Design review: a nanobody against a DUF2185 domain protein

The target is a DUF2185 domain-containing protein from the bacterium Arundinibacter roseus, and the sequence shown may be only one domain of it. The binder is a nanobody (VHH) of 119 residues. Structures here are computed models, and every stated effect on binding comes from a computed judgment of the interface, not from a measurement.

Target sequence: MYVFTTRFVIENKSEVTFISHDEDGDWQFMSDDKSEEEDARIISLEEMIAHDSSILELADLPLGYQAERPDKFSKWTIFKSE

Starting design: QVQLVESGGGLVQAGGSLRLSCAASGSITRVAAYGWYRQAPGKQRELVAAILGNGEPVYADSVKGRFTISRDNAKNTVYLQMNSLKPGDTAVYYCNLLTFAGRGFRRYWGQGTQVTVSS

The two are predicted to dock like this:
């Protein structure tokens, strides 16, 4: 299974502060960094968990829902995608 | 607004080849990934191949060495060369464009093109 993220998360170890479980079944894992076209990455879910195991906290996030937190020490706020 | 139009699908015998094309039109900015998904009956839609915004291709393990993705930036078109086709490659193939939007990505989908591989 492949997931979507950025170089900031997987190369620079920026914190994951936004997660989306899209209606089409894809997952996105994003930091607060501002992204440009060259920053997008596609990796396996297994590799993504190896980079940041805290994402397992959201394993049951339903389709069409998103989660965000200000930092790794904060609780996730869960909401439906607009 | 973005529209995606696939072409090149069809019926082919096992071991054969097909080349899919997808042309994108409209306001195309901040492309994160551009490529192909497929969905067989009773299965979930899966990534086949994509070209990232940095130009690097990504392939599903099941197609590595058999499929080649390429992009013509001047035409906003992505191609999927499918060689050594197997009956298990039978699916509807969907073009997919991913752009940065808000905190994450926005997706655009084509209508799909049927690929059928007979034995």
């Amino acid at each position: 299974m492949y997931v979507f993220t950025t170089r900031f998360v997987i190369e620079n170890k920026s914190e994951v502060t936004f997660i989306s479980h899209d209606e089409d079944g894809d997952w996105q894992f994003m930091s607060d960094d501002k992204s440009e076209e060259e920053d997008a990455r596609i990796i396996s879910l297994e590799e993504m968990i190896a980079h940041d195991s805290s994402i397992l906290e959201l394993a049951d996030l339903p389709l069409g829902y998103q989660a965000e937190r200000p930092d790794k020490f904060s609780k996730w706020t869960i909401f439906k995608s607009e | 607004q973005v529209q995606l139009v696939e072409s090149g699908g069809g019926l082919v015998q096992a071991g054969g080849s097909l080349r899919l094309s997808c042309a994108a039109s409209g306001s195309i900015t901040r492309v994160a990934a551009y490529g192909w998904y497929r969905q067989a009956p009773g299965k979930q839609r899966e990534l086949v191949a994509a070209i990232l915004g940095n130009g690097e291709p990504v392939y599903a393990d099941s197609v590595k060495g058999r499929f080649t993705i390429s992009r013509d930036n001047a035409k906003n078109t992505v191609y999927l060369q499918m060689n050594s086709l197997k009956p298990g490659d039978t699916a509807v193939y969907y073009c997919n464009l991913l752009t940065f939007a808000g905190r994450g990505f926005r997706r655009y989908w084509g209508q799909g093109t049927q690929v059928t591989v007979s034995s």

Residues are numbered sequentially along each chain, not by an antibody scheme. The target's site combines strands, loops and a short helical stretch. Its greasy residues include Tyr2, Phe4, Phe18, Met30, Ala40 and Ile42, and it is rich in acids: Asp24, Asp26, Asp32, Glu36, Glu37, Glu38 and Glu68. On the binder, CDR3 supplies much of the modeled contact through Leu98, Phe100, Arg103, Phe105 and Arg107. CDR1 adds Arg30 and Val31, and CDR2 adds Leu52, Asn54, Val58 and Tyr59. Each edit below is made on the current lead, which at first is the starting design.

1. The first edit is F105Y, in CDR3. The binder's Phe105 packs against the target's Phe4, Gln28, Met30 and Ala40, and its backbone hydrogen-bonds to Gln28. Following F105Y, the target is predicted to be bound about as well as by the current lead, which stays in place. Tyr105 keeps all of these contacts and adds a side-chain hydrogen bond to the backbone of Thr5. The retained aromatic ring probably explains the small effect.

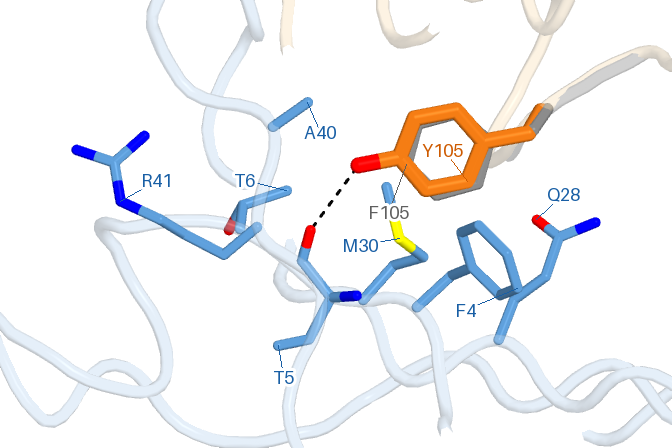
F105Y on the binder, with the old side chain in gray, the new one in orange and target residues, including Phe4, Gln28 and Met30, in blue. In every panel, a dashed line is a polar contact in that particular model; the text counts only contacts that most of the models share.

2. R103Y changes another CDR3 residue. Arg103 packs on the target's Phe18, hydrogen-bonds to Thr17 and to the backbone of Ser31, and forms salt bridges with Asp32 and Glu68. R103Y on the target: probable impairment, by computation, so the edit is dropped. Tyr103 retains only the packing on Phe18. The polar contacts go and nothing replaces them, which likely accounts for the loss.

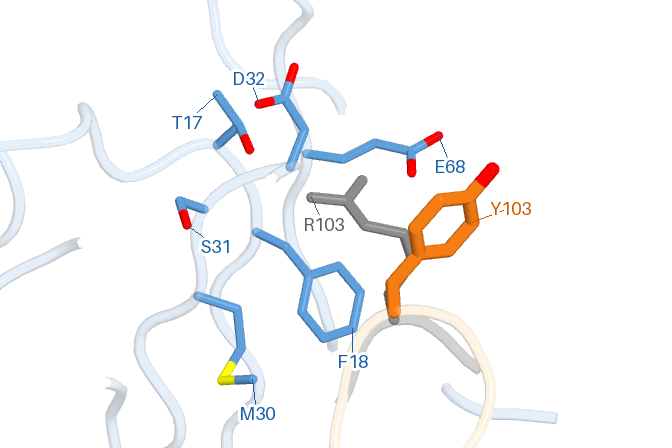
R103Y on the binder, shown with the target's Thr17, Phe18, Ser31, Asp32 and Glu68.

3. L52F is in CDR2, where Leu52 packs on the target's Arg41 and Ile42. When L52F is modeled, the complex with the target is predicted to be strongly destabilized, and the lead is unchanged. Phe52 still packs on Arg41 and Ile42 and also reaches Ala40. Elsewhere, however, the binder's Tyr37 loses its hydrogen bond to Asp26, and Arg107 loses its salt bridge with Asp22. The bulkier ring may fit only at the expense of the surrounding interface.

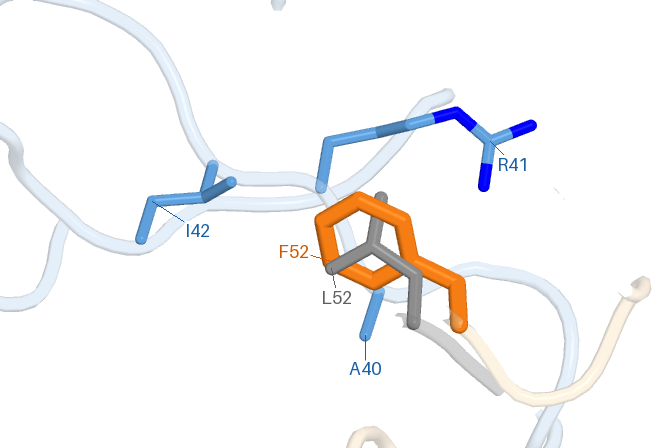
L52F on the binder, shown with the target's Ala40, Arg41 and Ile42.

4. A32S is in CDR1, where Ala32 only grazes the target's Ala40. Predicted binding after A32S is on par with that of the current lead, which is kept. Ser32 lightly touches Glu37 and Ala40. Around it, the backbone hydrogen bonds from Arg30 and Val31 to Glu37 disappear, as does Tyr37's bond to Asp26, while Arg107 gains packing on Asp22. Serine is nearly as small as alanine, which may be why the site tolerates it.

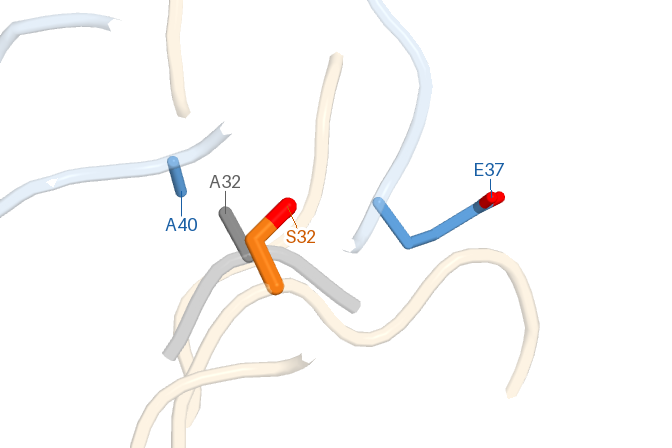
A32S on the binder, shown with the target's Glu37 and Ala40.

5. G104D places an acid in CDR3, where Gly104 makes only slight contact with the target's Phe18, Gln28 and Met30. Following G104D, the target is predicted to be bound worse than by the current lead, so Gly104 stays. Asp104 packs on Phe18 and hydrogen-bonds to Gln66, and Arg107 gains packing on Asp24. In exchange, Phe100 loses its packing on Glu37 and Arg103 its hydrogen bond to Thr17. A further negative charge is probably unwelcome at so acidic a site.

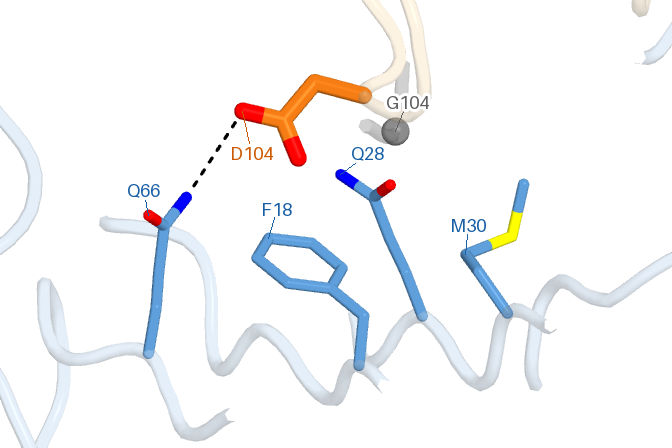
G104D on the binder, shown with the target's Phe18, Gln28, Met30 and Gln66.

6. R30G removes a CDR1 side chain. Arg30 uses that side chain to hydrogen-bond to the backbone of the target's Ser35, and its own backbone hydrogen-bonds to Glu37. R30G on the target: probable impairment, again a prediction, and the edit is not carried forward. Gly30 keeps the backbone bond to Glu37 but has no side chain with which to reach Ser35. That missing contact is the likely reason.

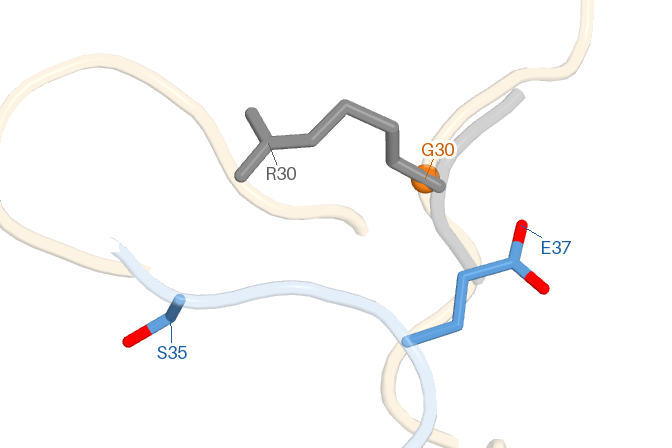
R30G on the binder, shown with the target's Ser35 and Glu37.

7. R103L returns to the CDR3 arginine, with its packing on Phe18, its hydrogen bonds to Thr17 and Ser31 and its salt bridges to Asp32 and Glu68. When R103L is modeled, the predicted stability of the complex is essentially unaffected, and the lead remains. Leu103 packs on Phe18 and Glu68, and Phe100 picks up packing on Met30. This added packing may offset the lost polar contacts, something Tyr103 does not achieve.

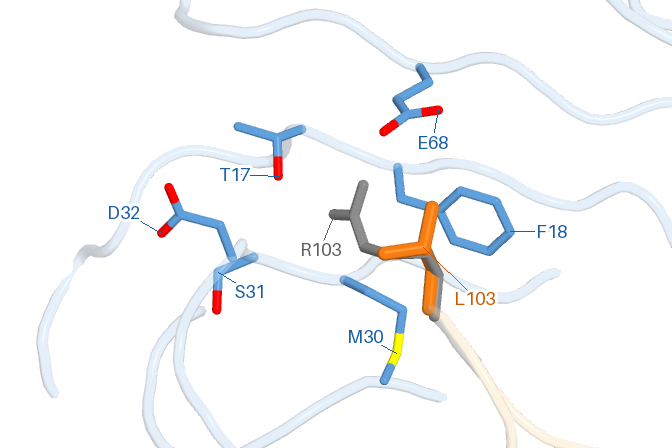
R103L on the binder, shown with the target's Phe18, Met30, Asp32 and Glu68.

8. Y34M is in CDR1, at a position where Tyr34 has no steady contact with the target. Predicted binding after Y34M is better than that of the current lead, so this design becomes the new lead. Met34 does not touch the target steadily either. Elsewhere, Phe105 gains packing on Thr5, while Tyr37 loses its hydrogen bond to Asp26 and Trp109 its packing on Asp24. These contacts do not explain the gain.

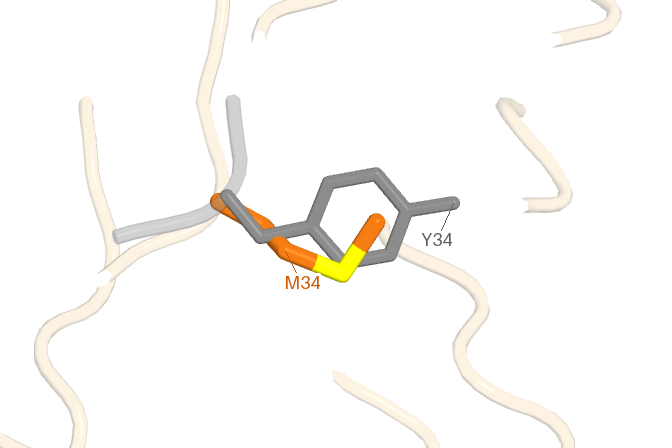
Y34M on the binder, with no target residue close enough to be drawn.

9. R107S, in CDR3, is made on the Y34M design. Arg107 packs on the target's Phe4 and Asp26 and forms salt bridges with Asp22, Asp24 and Asp26. Following R107S, the target is predicted to be bound better than by the current lead, and the design carrying both Y34M and R107S takes over. Ser107 merely brushes Phe4, Asp24 and Asp26. Giving up several charge pairs would ordinarily be expected to hurt, so the contacts leave this improvement unexplained.

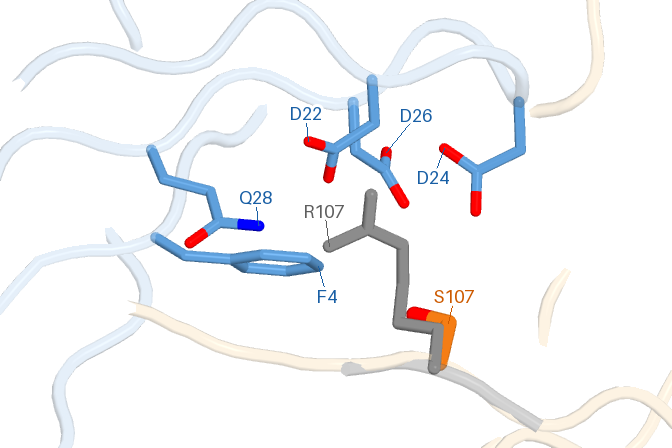
R107S on the binder, shown with the target's Phe4, Asp22, Asp24 and Asp26.

10. P57L is in CDR2, where Pro57 has no steady contact with the target. P57L on the target: a probable wash, as computed, so the lead stands. Leu57 makes no steady contact either, which fits the lack of effect.

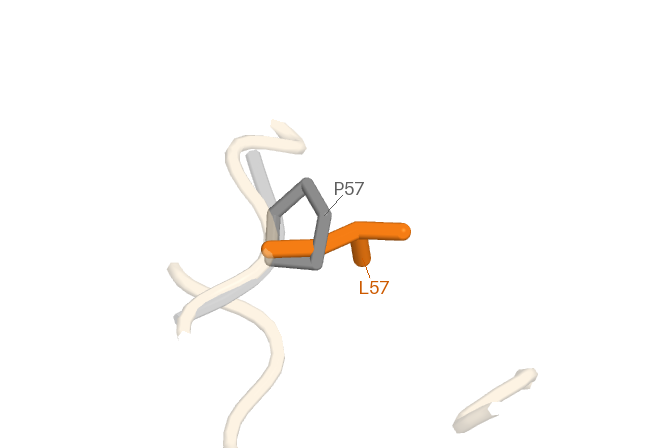
P57L on the binder, with no target residue close enough to be drawn.

11. F105I revisits the CDR3 aromatic, which in the current lead packs on the target's Phe4, Thr5, Gln28, Met30 and Ala40 and keeps its backbone hydrogen bond to Gln28. When F105I is modeled, the complex is predicted to be destabilized, and Phe105 is retained. Ile105 holds on to Phe4 and the backbone bond but loses the rest of the packing. Arg45 gains packing on Asp24, and Phe100 trades Glu37 for Thr6 and Met30. A smaller side chain without a ring probably covers too little of this patch.

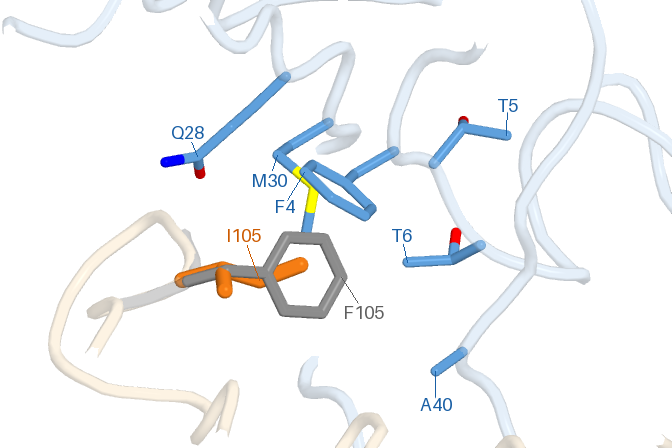
F105I on the binder, shown with the target's Phe4, Thr5, Gln28, Met30 and Ala40.

12. N54D is in CDR2, where Asn54 packs on the target's Glu38. Predicted binding after N54D is on par with that of the current lead, which does not change. Asp54 still packs on Glu38 and adds a salt bridge with Arg41. Its negative charge also sits near that of Glu38, which may cancel the benefit.

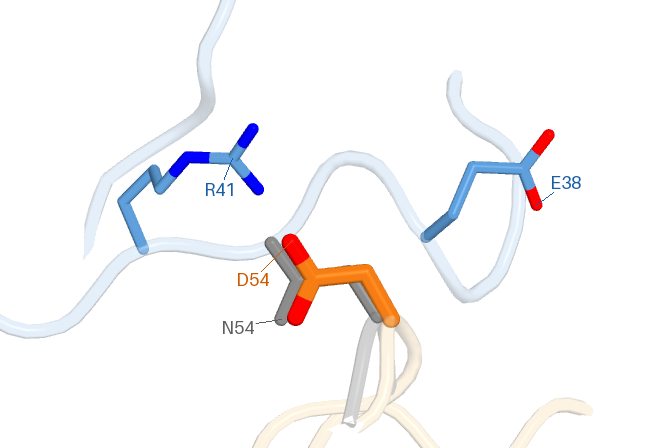
N54D on the binder, shown with the target's Glu38 and Arg41.

13. L98F enlarges a CDR3 residue, Leu98, that packs on the target's Phe4. Following L98F, the target is predicted to be bound far worse than by the current lead, and the edit is set aside. Phe98 packs on both Phe4 and Asp26. Ser107 gains a hydrogen bond to Asp24 and Trp109 packs there too, while Phe105 loses Thr5. Contacts are mostly gained, so they do not account for the drop; the added bulk may be poorly accommodated.

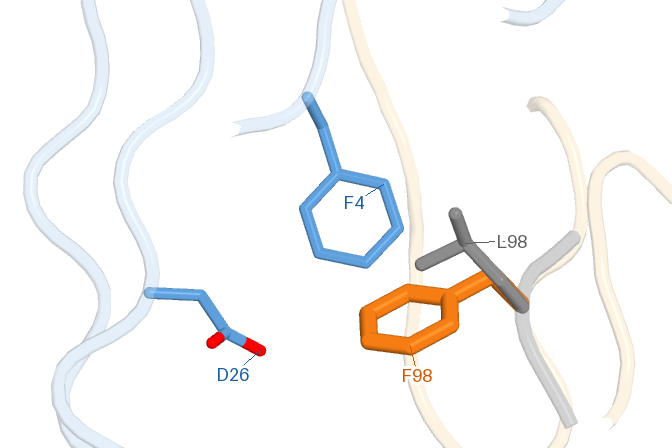
L98F on the binder, shown with the target's Phe4 and Asp26.

14. A32L returns to CDR1, where Ala32 lightly touches the target's Glu37 and Ala40. A32L on the target: probable impairment, and a large one by prediction, so alanine stays. The model does not place Leu32 with confidence, so its contacts cannot be read. Since serine is tolerated here, the larger size of leucine is a plausible cause.

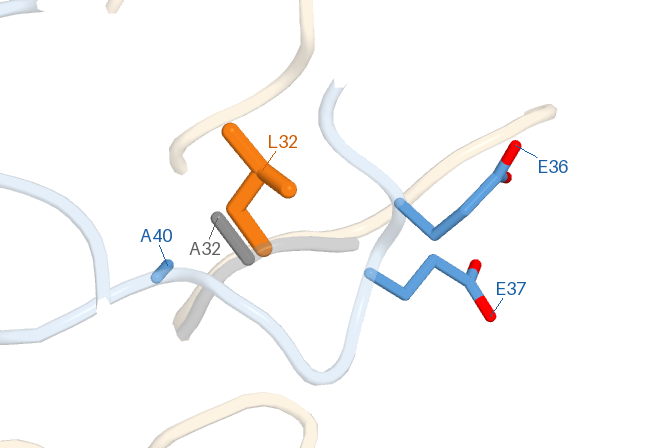
A32L on the binder, shown with the target's Glu36, Glu37 and Ala40.

15. N54S is a second edit to the CDR2 residue that packs on the target's Glu38. When N54S is modeled, the complex is predicted to be neither stabilized nor destabilized, and the lead is kept. Ser54 still packs on Glu38, which is probably enough to hold things level.

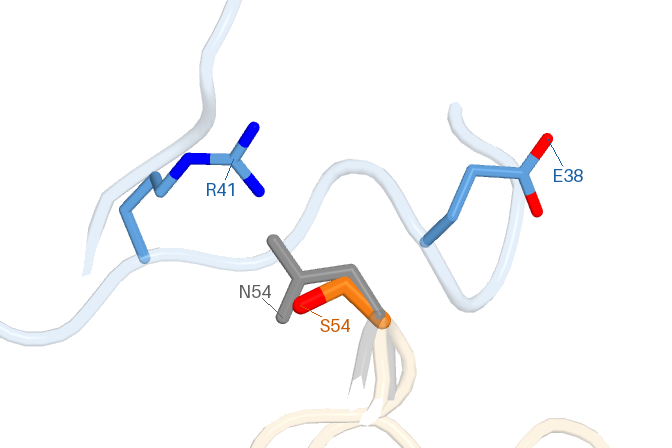
N54S on the binder, shown with the target's Glu38 and Arg41.

16. L98I keeps the CDR3 residue facing the target's Phe4 greasy and of equal size, but branches it differently. Predicted binding after L98I is worse than that of the current lead, so Leu98 remains. Ile98 still packs on Phe4, so the contacts do not show why. The change in side-chain shape may matter.

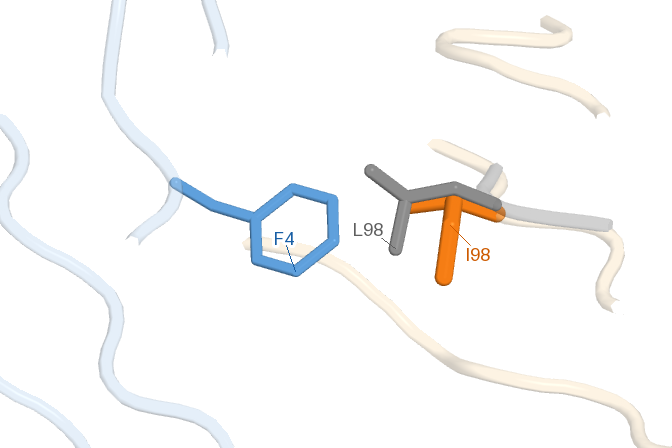
L98I on the binder, shown with the target's Phe4.

17. V58I adds a little bulk in CDR2, where Val58 packs on the target's Ile42. Following V58I, the target is predicted to be bound about as well as by the current lead, and the edit is not adopted. Ile58 makes only light contact with Ile42. The similar greasy character of the two side chains may explain the small effect.

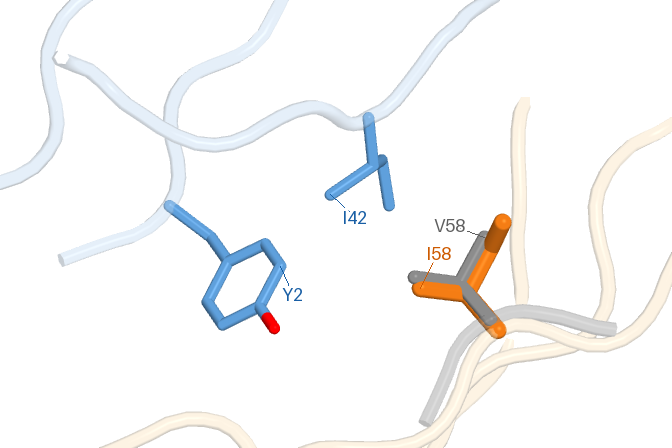
V58I on the binder, shown with the target's Tyr2 and Ile42.

The overall best is therefore the starting design with Y34M/R107S, predicted to bind far better than the start. Each edit is predicted to help when added in turn.

Final design: QVQLVESGGGLVQAGGSLRLSCAASGSITRVAAMGWYRQAPGKQRELVAAILGNGEPVYADSVKGRFTISRDNAKNTVYLQMNSLKPGDTAVYYCNLLTFAGRGFRSYWGQGTQVTVSS

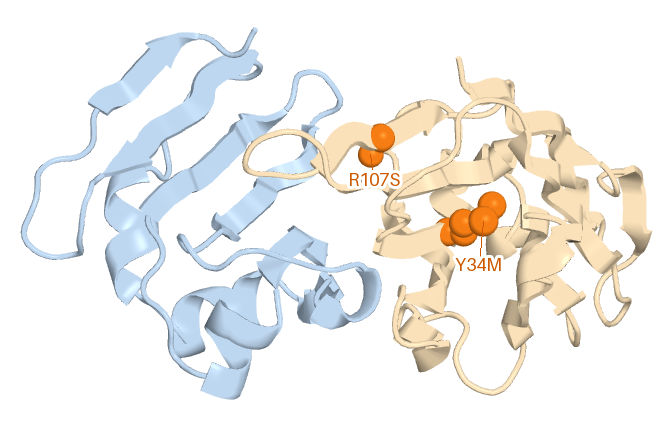
The whole final complex, with the target in pale blue, the binder in pale orange and the side chains changed by Y34M and R107S as orange spheres.

What this target wants from a binder, as far as the predictions go, is a well-fitted greasy core with selective polar support. At position 105 they favor an aromatic ring over the target's Phe4, Gln28, Met30 and Ala40: Phe and Tyr serve equally, Ile does not. At 98, facing Phe4, they favor Leu over both Ile and Phe, and at 52, against Arg41 and Ile42, Leu over Phe. Position 32 should stay small, as Ala or Ser.

Among the polar positions, Arg30 is worth keeping for its reach to Ser35. Arg103 makes many contacts with the target, yet Leu matches it while Tyr does not, so its charge is not strictly required. Position 54 accepts Asn, Asp or Ser beside Glu38, and 58 accepts Val or Ile against Ile42.

The predictions advise against an acid at 104 and against extra bulk at 32, 52 or 98. They also caution against assuming that more charge pairing is better: Ser at 107 is favored over an Arg that bridges several acids. Finally, Met at 34 is favored without touching the target, so positions behind the interface deserve testing too, even where the contacts offer no reason.